Reading a nanobody interface against a UPF0102 protein

The target is UPF0102 protein ENW11_04930 from Candidatus Caldatribacterium: MGSLERRKKGTQGEILAERWLRTVFKAEILEKNFRSPFGEIDLIARKGACLVFVEVKTRESTKAGLPEEAITEEKQERIRRSALFYLTQRGYNPEDTAFRFDVITVHLEGKKPRISHYPSAF

The starting binder is a nanobody: EVQLVESGGGLVEAGGSLRLSCVASGLTFKNYIMAWFRQVPGQEREFVSHILPYIGLTYYADSVKGRFTISRDNAKNAMYLQMNELKPDDTAVYYCAASRIRGSLRPPPGNYDFWGQGTQVTVSS

Predicted complex (target, then binder):
């Protein structure tokens, strides 16, 4: 798959994840593609009093034989560092702010997309 | 194997000072919340202080605020607790603890993944 096709599928996946978060999960979307000195966070949402930092993975579920890979520990740490940066930069007190790290997998195969939501995945 | 090893405890007169150290091995130290807890026999562990990874923000129990200072040195895989103006009520076994960031940074005591063996601090009147 070429880099342009990966960008198109990644963008489609993030759009679908954002829509799912807003319409099905009923969260308020606060930020998209937040960048920090340590890395980036795909989506940041609020569900009630809790901030939800979301990693979006786009997959083709028709590919045989490959298990869906977990997010590497290195990437998890970049996301955690970026989340602390976000909290402080946006004026949240990290000690007093509830937050969590979720994964959304978007499966773009076939006739319609499918969403898998992994709350508190890491 | 993760190991947290405390040192620097001892006997000191009220009003005196001690500096505790905790040296860690077997983990990526810079990524962990590092904390001090203390315990008097027959009582529950009491939170003393913690220091966040990356940004280095510090938090203290009210009973020690202004007297104790937590710090970390990632190059040495070490955390420190400078204890000044010590009182007899500070007498306890002091434990080093470590946890990953997983959500709210006000974790219950049971959320720490690793613990040291403890070092005794005794403050005489």
């Amino acid at each position: 798959m070429g880099s342009l096709e990966r960008r198109k599928k990644g963008t489609q996946g993030e759009i679908l994840a954002e829509r799912w978060l807003r319409t099905v999960f009923k969260a308020e979307i606060l930020e998209k593609n937040f960048r920090s000195p340590f890395g980036e966070i795909d989506l940041i949402a609020r569900k009630g009093a809790c901030l939800v930092f979301v990693e979006v993975k786009t997959r083709e579920s028709t590919k045989a034989g490959l298990p869906e890979e977990a997010i590497t520990e290195e990437k998890q740490e970049r996301i955690r560092r970026s989340a602390l940066f976000y909290l402080t930069q946006r004026g949240y007190n990290p000690e007093d702010t509830a937050f969590r790290f979720d994964v959304i997998t978007v499966h773009l195969e076939g006739k319609k997309p499918r969403i898998s939501h992994y709350p508190s995945a890491f | 194997e993760v190991q947290l090893v405390e040192s620097g405890g001892g006997l000191v007169e009220a009003g005196g000072s001690l500096r505790l150290s905790c040296v860690a091995s077997g983990l990526t130290f810079k990524n962990y919340i590092m904390a001090w807890f203390r315990q008097v026999p027959g009582q529950e562990r009491e939170f003393v202080s913690h220091i966040l990874p990356y940004i280095g923000l510090t938090y203290y129990a009210d009973s020690v605020k202004g007297r104790f200072t937590i710090s970390r040195d990632n190059a040495k895989n070490a955390m420190y607790l400078q204890m000044n103006e010590l009182k007899p009520d500070d007498t306890a076994v002091y434990y080093c603890a470590a946890s990953r960031i997983r959500g709210s940074l006000r974790p219950p005591p049971g959320n720490y993944d690793f613990w040291g063996q403890g070092t005794q601090v005794t403050v005489s009147s």

The site combines the target's helical residues E73, E77, R80, R81, L84, F85 and T88, strand residues F99 to F101, and loop residues including F38, P94 and E95. The binder meets it with CDR1 (N31), CDR2 (Y54, I55, L57, Y59) and CDR3 (R100, I101, L105, R106). Numbering runs sequentially along each chain, and every change is in the binder. All structures and binding outcomes here come from computation, not experiment.

Problem: Would swapping the starting design for the L57W, R106M variant improve predicted binding?

Solution: No, it is a lateral move, and the starting sequence remains the working design. W57 keeps contact with target P94 and reaches T88. M106 gives up arginine's salt bridge to target E95 but rests against P94 and E95, while binder G103 gains a backbone hydrogen bond with target F99. These gains may offset the lost charge pair.

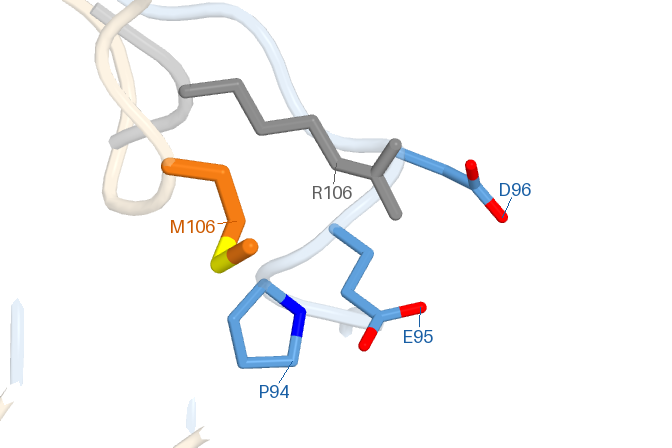
R106M near target P94, E95 and D96, with the old side chain gray, the new one orange and the target's residues blue. In every panel, a dashed line is a polar contact in that particular model; the text follows the consensus of the predictions, so the two can differ.

Problem: With R100E and L105I, would the modelled complex be more or less stable?

Solution: Less stable, and the binder cannot be placed reliably. Binder R100 forms salt bridges with target E73 and E77, so a glutamate would probably be repelled. Branching at 105 may also disturb leucine's fit against target L84, P94 and F99.

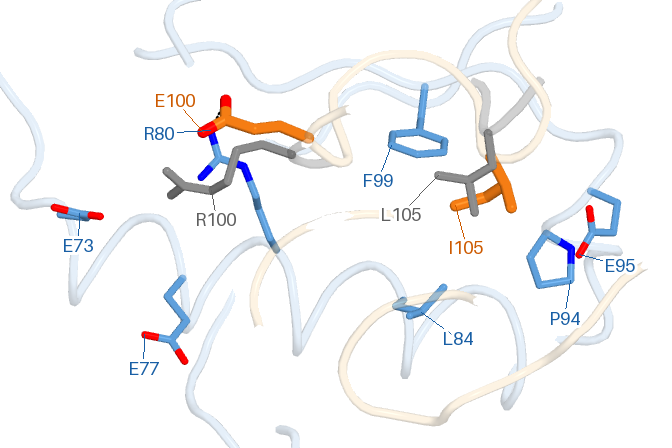
R100E and L105I with target E73, E77, R80, L84, P94 and F99.

Problem: What do L105F and R106K do to predicted affinity?

Solution: They lower it, leaving the binding position uncertain. Phenylalanine may be too bulky for leucine's place between target L84, P94 and F99. Lysine keeps the charge that pairs with target E95, though with different reach and geometry.

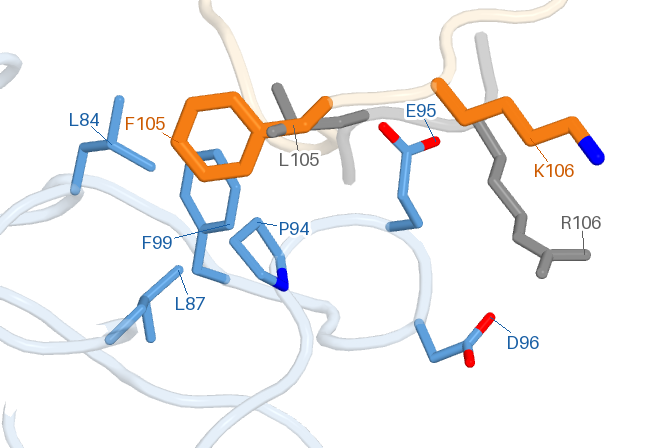
L105F and R106K with target L84, P94, E95 and F99.

Problem: Do L57I, Y59K and R102F cost any predicted binding?

Solution: Yes, a great deal, and no dependable complex emerges. In the working design, L57 lies against target P94, Y59 lies against E95, and R102 only grazes F99. These contacts do not reveal which change is responsible.

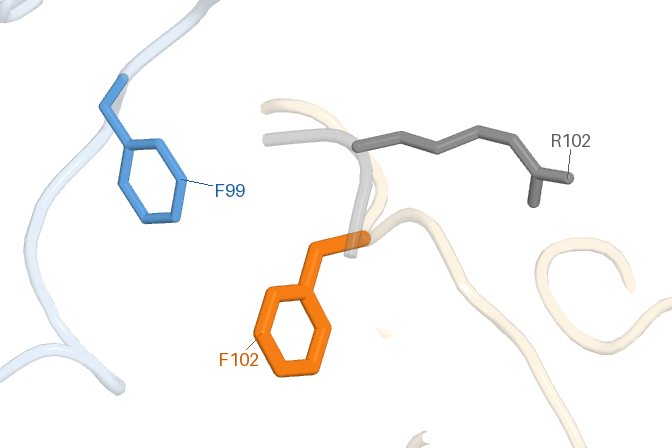
R102F near target F99, with the variant overlaid on the earlier design's pose.

Problem: Is the binder predicted to bind better with Y59A and R106E?

Solution: No, far worse, with no trustworthy placement. Both original residues touch target E95. Alanine removes the ring, and glutamate turns a salt bridge into a likely repulsion, which may matter more than the neutral methionine tried at 106.

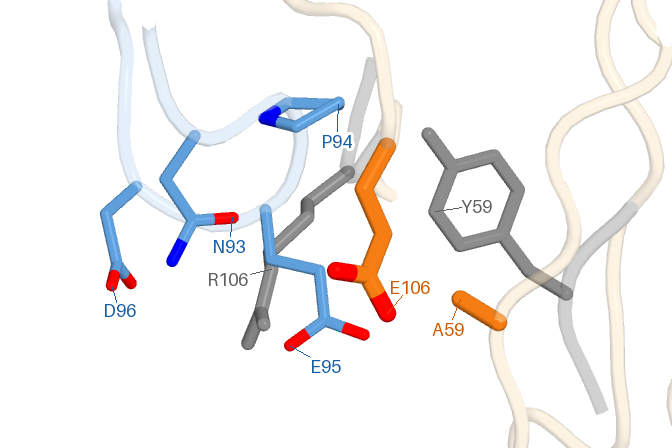
Y59A and R106E with target N93, P94, E95 and D96.

Problem: Is the Y59I, R102W variant expected to retain less affinity than the working design?

Solution: Yes, much less, and its pose is unresolved. Y59's ring no longer lies against target E95, and an aromatic again replaces R102. Since that arginine hardly meets the target, an effect on the shape of CDR3 is possible.

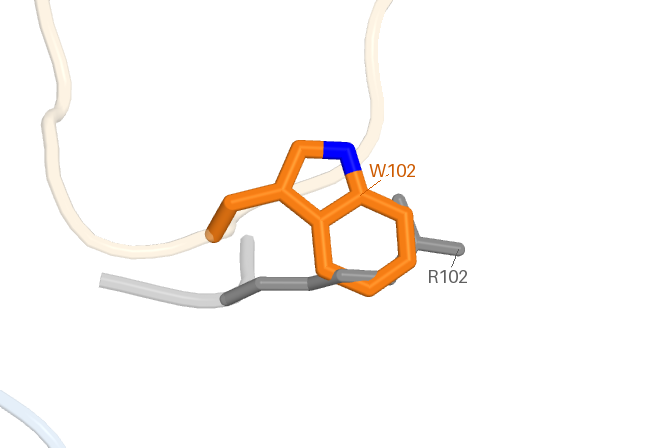
R102W, with no target residue near enough to draw.

Problem: Would adopting L52D, I55L and Y59G improve predicted binding?

Solution: Yes, and this variant becomes the working design. In CDR2, D52 touches target L84 where leucine had no steady contact, L55 stays against L84, and G59 only brushes E95. Binder Y54 gains contact with target R80, while L105 loses F99. The contacts do not readily explain the gain, though CDR2 may settle more comfortably. The tyrosine at 59 is evidently dispensable in this combination.

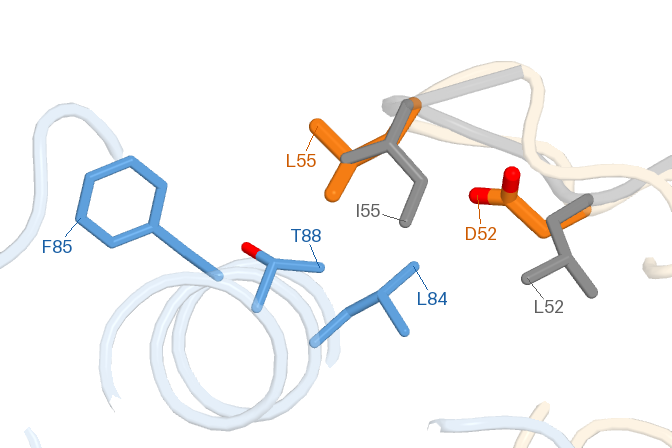
L52D and I55L with target L84, F85 and T88.

Problem: With R102S, L105R and R106Y, would the modelled complex be more or less stable?

Solution: Much less stable, with no clear docking position. Arginine at 105 brings a charge to the spot where leucine meets nonpolar target L84 and P94, a probable mismatch. Y106 cannot form the salt bridge to E95, and S102 replaces a residue that only skims target F99 to F101.

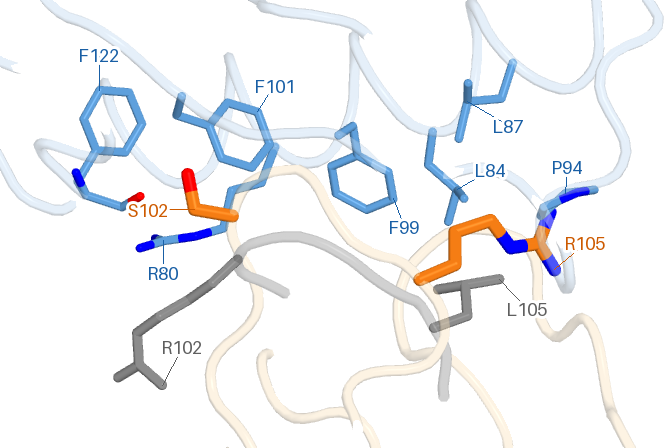
R102S and L105R overlaid on the earlier design's pose, with target R80, L84, P94, F99 and F101.

Problem: What do Y54F, L55T and G103N do to predicted affinity?

Solution: They lower it sharply, and the arrangement becomes uncertain. Y54 hydrogen-bonds to target E77, and phenylalanine lacks its hydroxyl. Threonine offers target L84 less nonpolar surface than L55 does. Replacing flexible G103 could also strain the backbone that bonds to target F99.

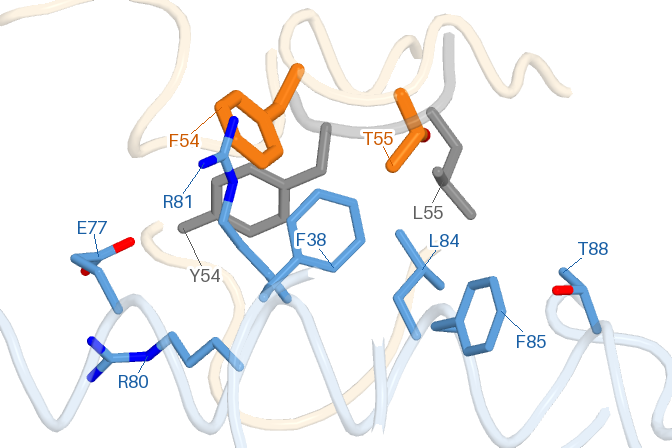
Y54F and L55T overlaid on the earlier design's pose, with target F38, E77, R80, R81 and L84.

Problem: Do L55A and I101V cost any predicted binding?

Solution: Yes, heavily, and the model finds no convincing fit. Both changes shorten nonpolar side chains, L55 against target L84 and I101 against target F99. Underfilling this surface is a plausible cause.

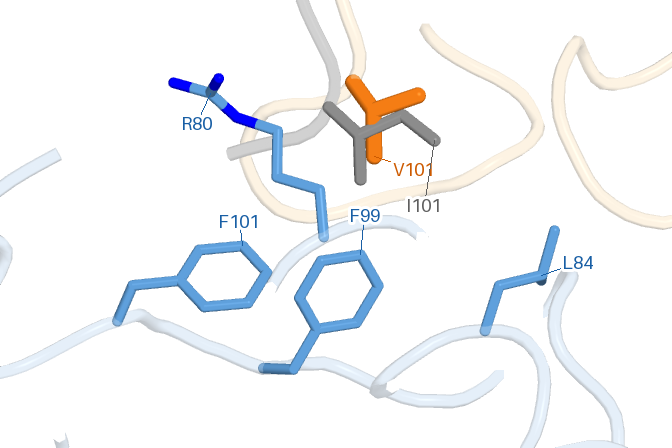
I101V with target R80, L84, F99 and F101.

Problem: Is the binder predicted to bind better with Y54H and L55E?

Solution: No, far worse, without a reliable pose. Histidine may be too short to reach target E77 while covering R80, R81 and L84 as tyrosine does. E55 would put a charge against nonpolar target L84.

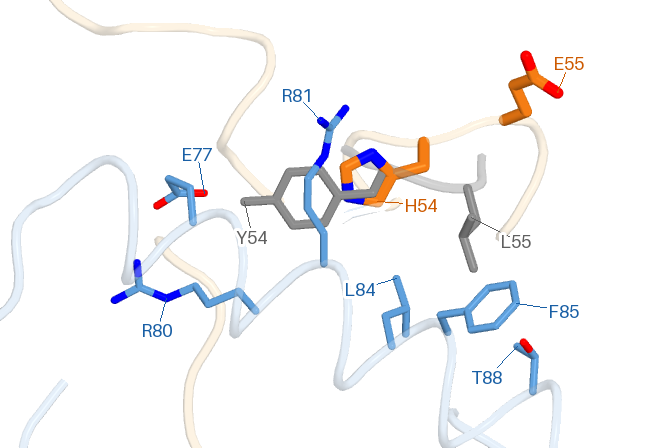
Y54H and L55E overlaid on the earlier design's pose, with target E77, R80, R81 and L84.

Problem: Is the N31R, L57P, G59Y variant expected to retain less affinity?

Solution: Yes, far less, and its placement is doubtful. Arginine seems a natural partner for target E77, which N31 touches, and Y59 restores the starting residue near E95. Proline, however, may distort CDR2 where L57 meets target L84 and P94. No single change can be blamed.

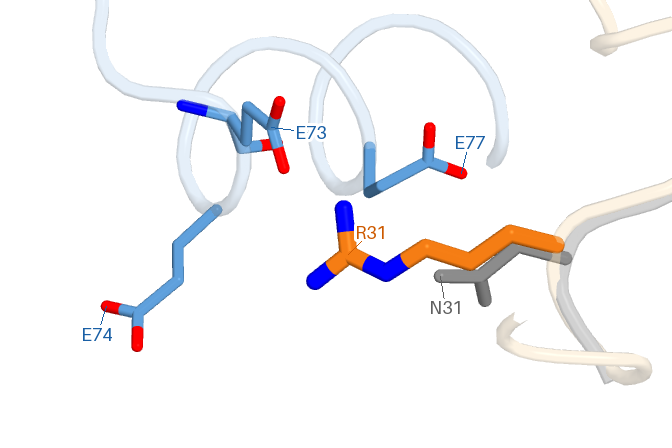
N31R overlaid on the earlier design's pose, with target E73, E74 and E77.

Problem: Would switching to Y54F and S104A improve predicted binding?

Solution: No, it is a large setback with no well-defined complex. S104 has only a glancing contact with target F99, so suspicion falls on Y54's hydrogen bond to target E77. Every variant lacking that tyrosine fares badly, although none changes it alone.

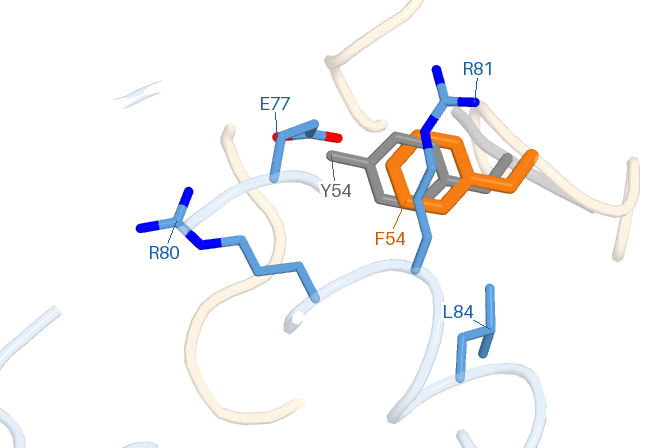
Y54F with target E77, R80, R81 and L84.

Problem: With H50D, D52W and L105I, would the modelled complex be more or less stable?

Solution: Less stable. H50 hydrogen-bonds to target E95, whereas D50 sets a like charge beside it. W52 spreads across target L84, P94, E95 and F99, but I105 loses leucine's hold on L84 and P94, and binder Y54 loses target R80. The tryptophan's extra contact apparently cannot compensate, and it may crowd position 105.

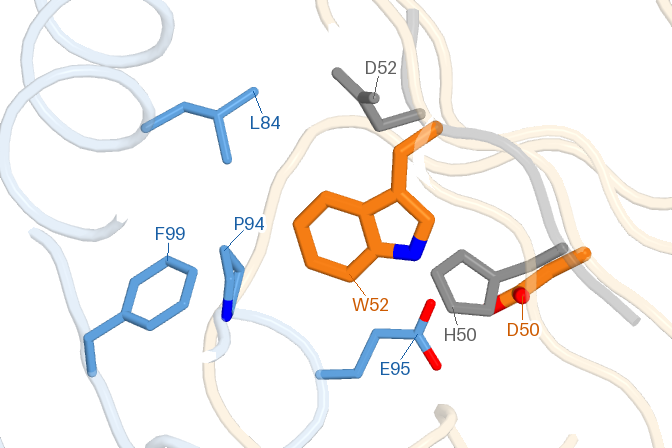
H50D and D52W with target L84, P94, E95 and F99.

Problem: What do N31Y and I101L do to predicted affinity?

Solution: They raise it greatly, and both are carried forward. Y31 keeps contact with target E77 and extends to E73. L101 preserves the backbone hydrogen bond to target R80 and the contact with F99, and now also lies against R80. Both seem to cover more of the target's helix, so they share the credit.

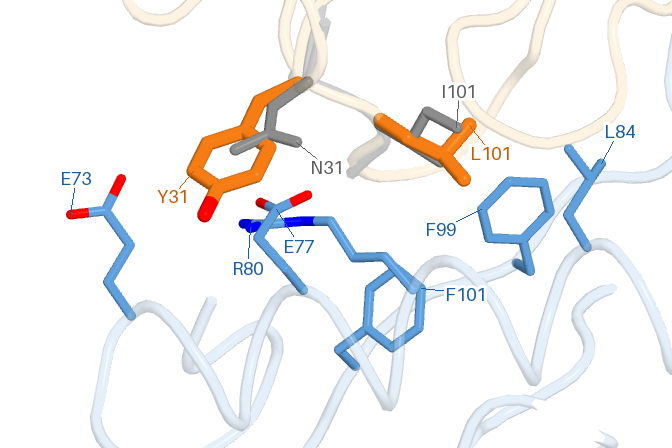
N31Y and I101L with target E73, E77, R80, L84, F99 and F101.

The best design overall carries N31Y, L52D, I55L, Y59G and I101L. It is predicted to bind far better than the start, with moderate confidence in its interface: EVQLVESGGGLVEAGGSLRLSCVASGLTFKYYIMAWFRQVPGQEREFVSHIDPYLGLTGYADSVKGRFTISRDNAKNAMYLQMNELKPDDTAVYYCAASRLRGSLRPPPGNYDFWGQGTQVTVSS

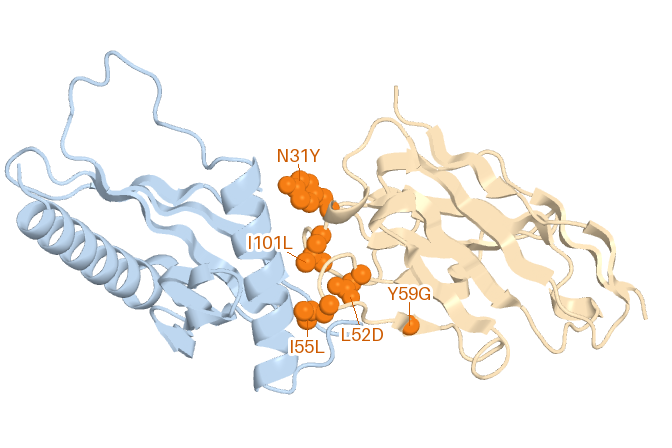
The final complex, with the target pale blue, the binder pale orange and the changed side chains as orange spheres.

Because the changes come in groups, preferences at single positions remain inferences. Along the target's helix, the predictions favor binder Y31 against E73 and E77, R100 pairing with those same acids, and Y54 bonding to E77 while covering R80, R81 and L84. The nonpolar surface formed by target F38, L84, P94 and F99 suits leucines at binder positions 55, 57, 101 and 105, with glycine at 103 bonding to the backbone of F99. Target E95 is served by binder H50 and R106, although that salt bridge appears tradeable, and D52 and G59 suit the final CDR2.

The predictions argue against acids facing target E73, E77 or E95, against charged or shortened side chains at binder 55, and against replacing Y54 or L105. Variants with an aromatic at binder 102 or proline at 57 also fare poorly.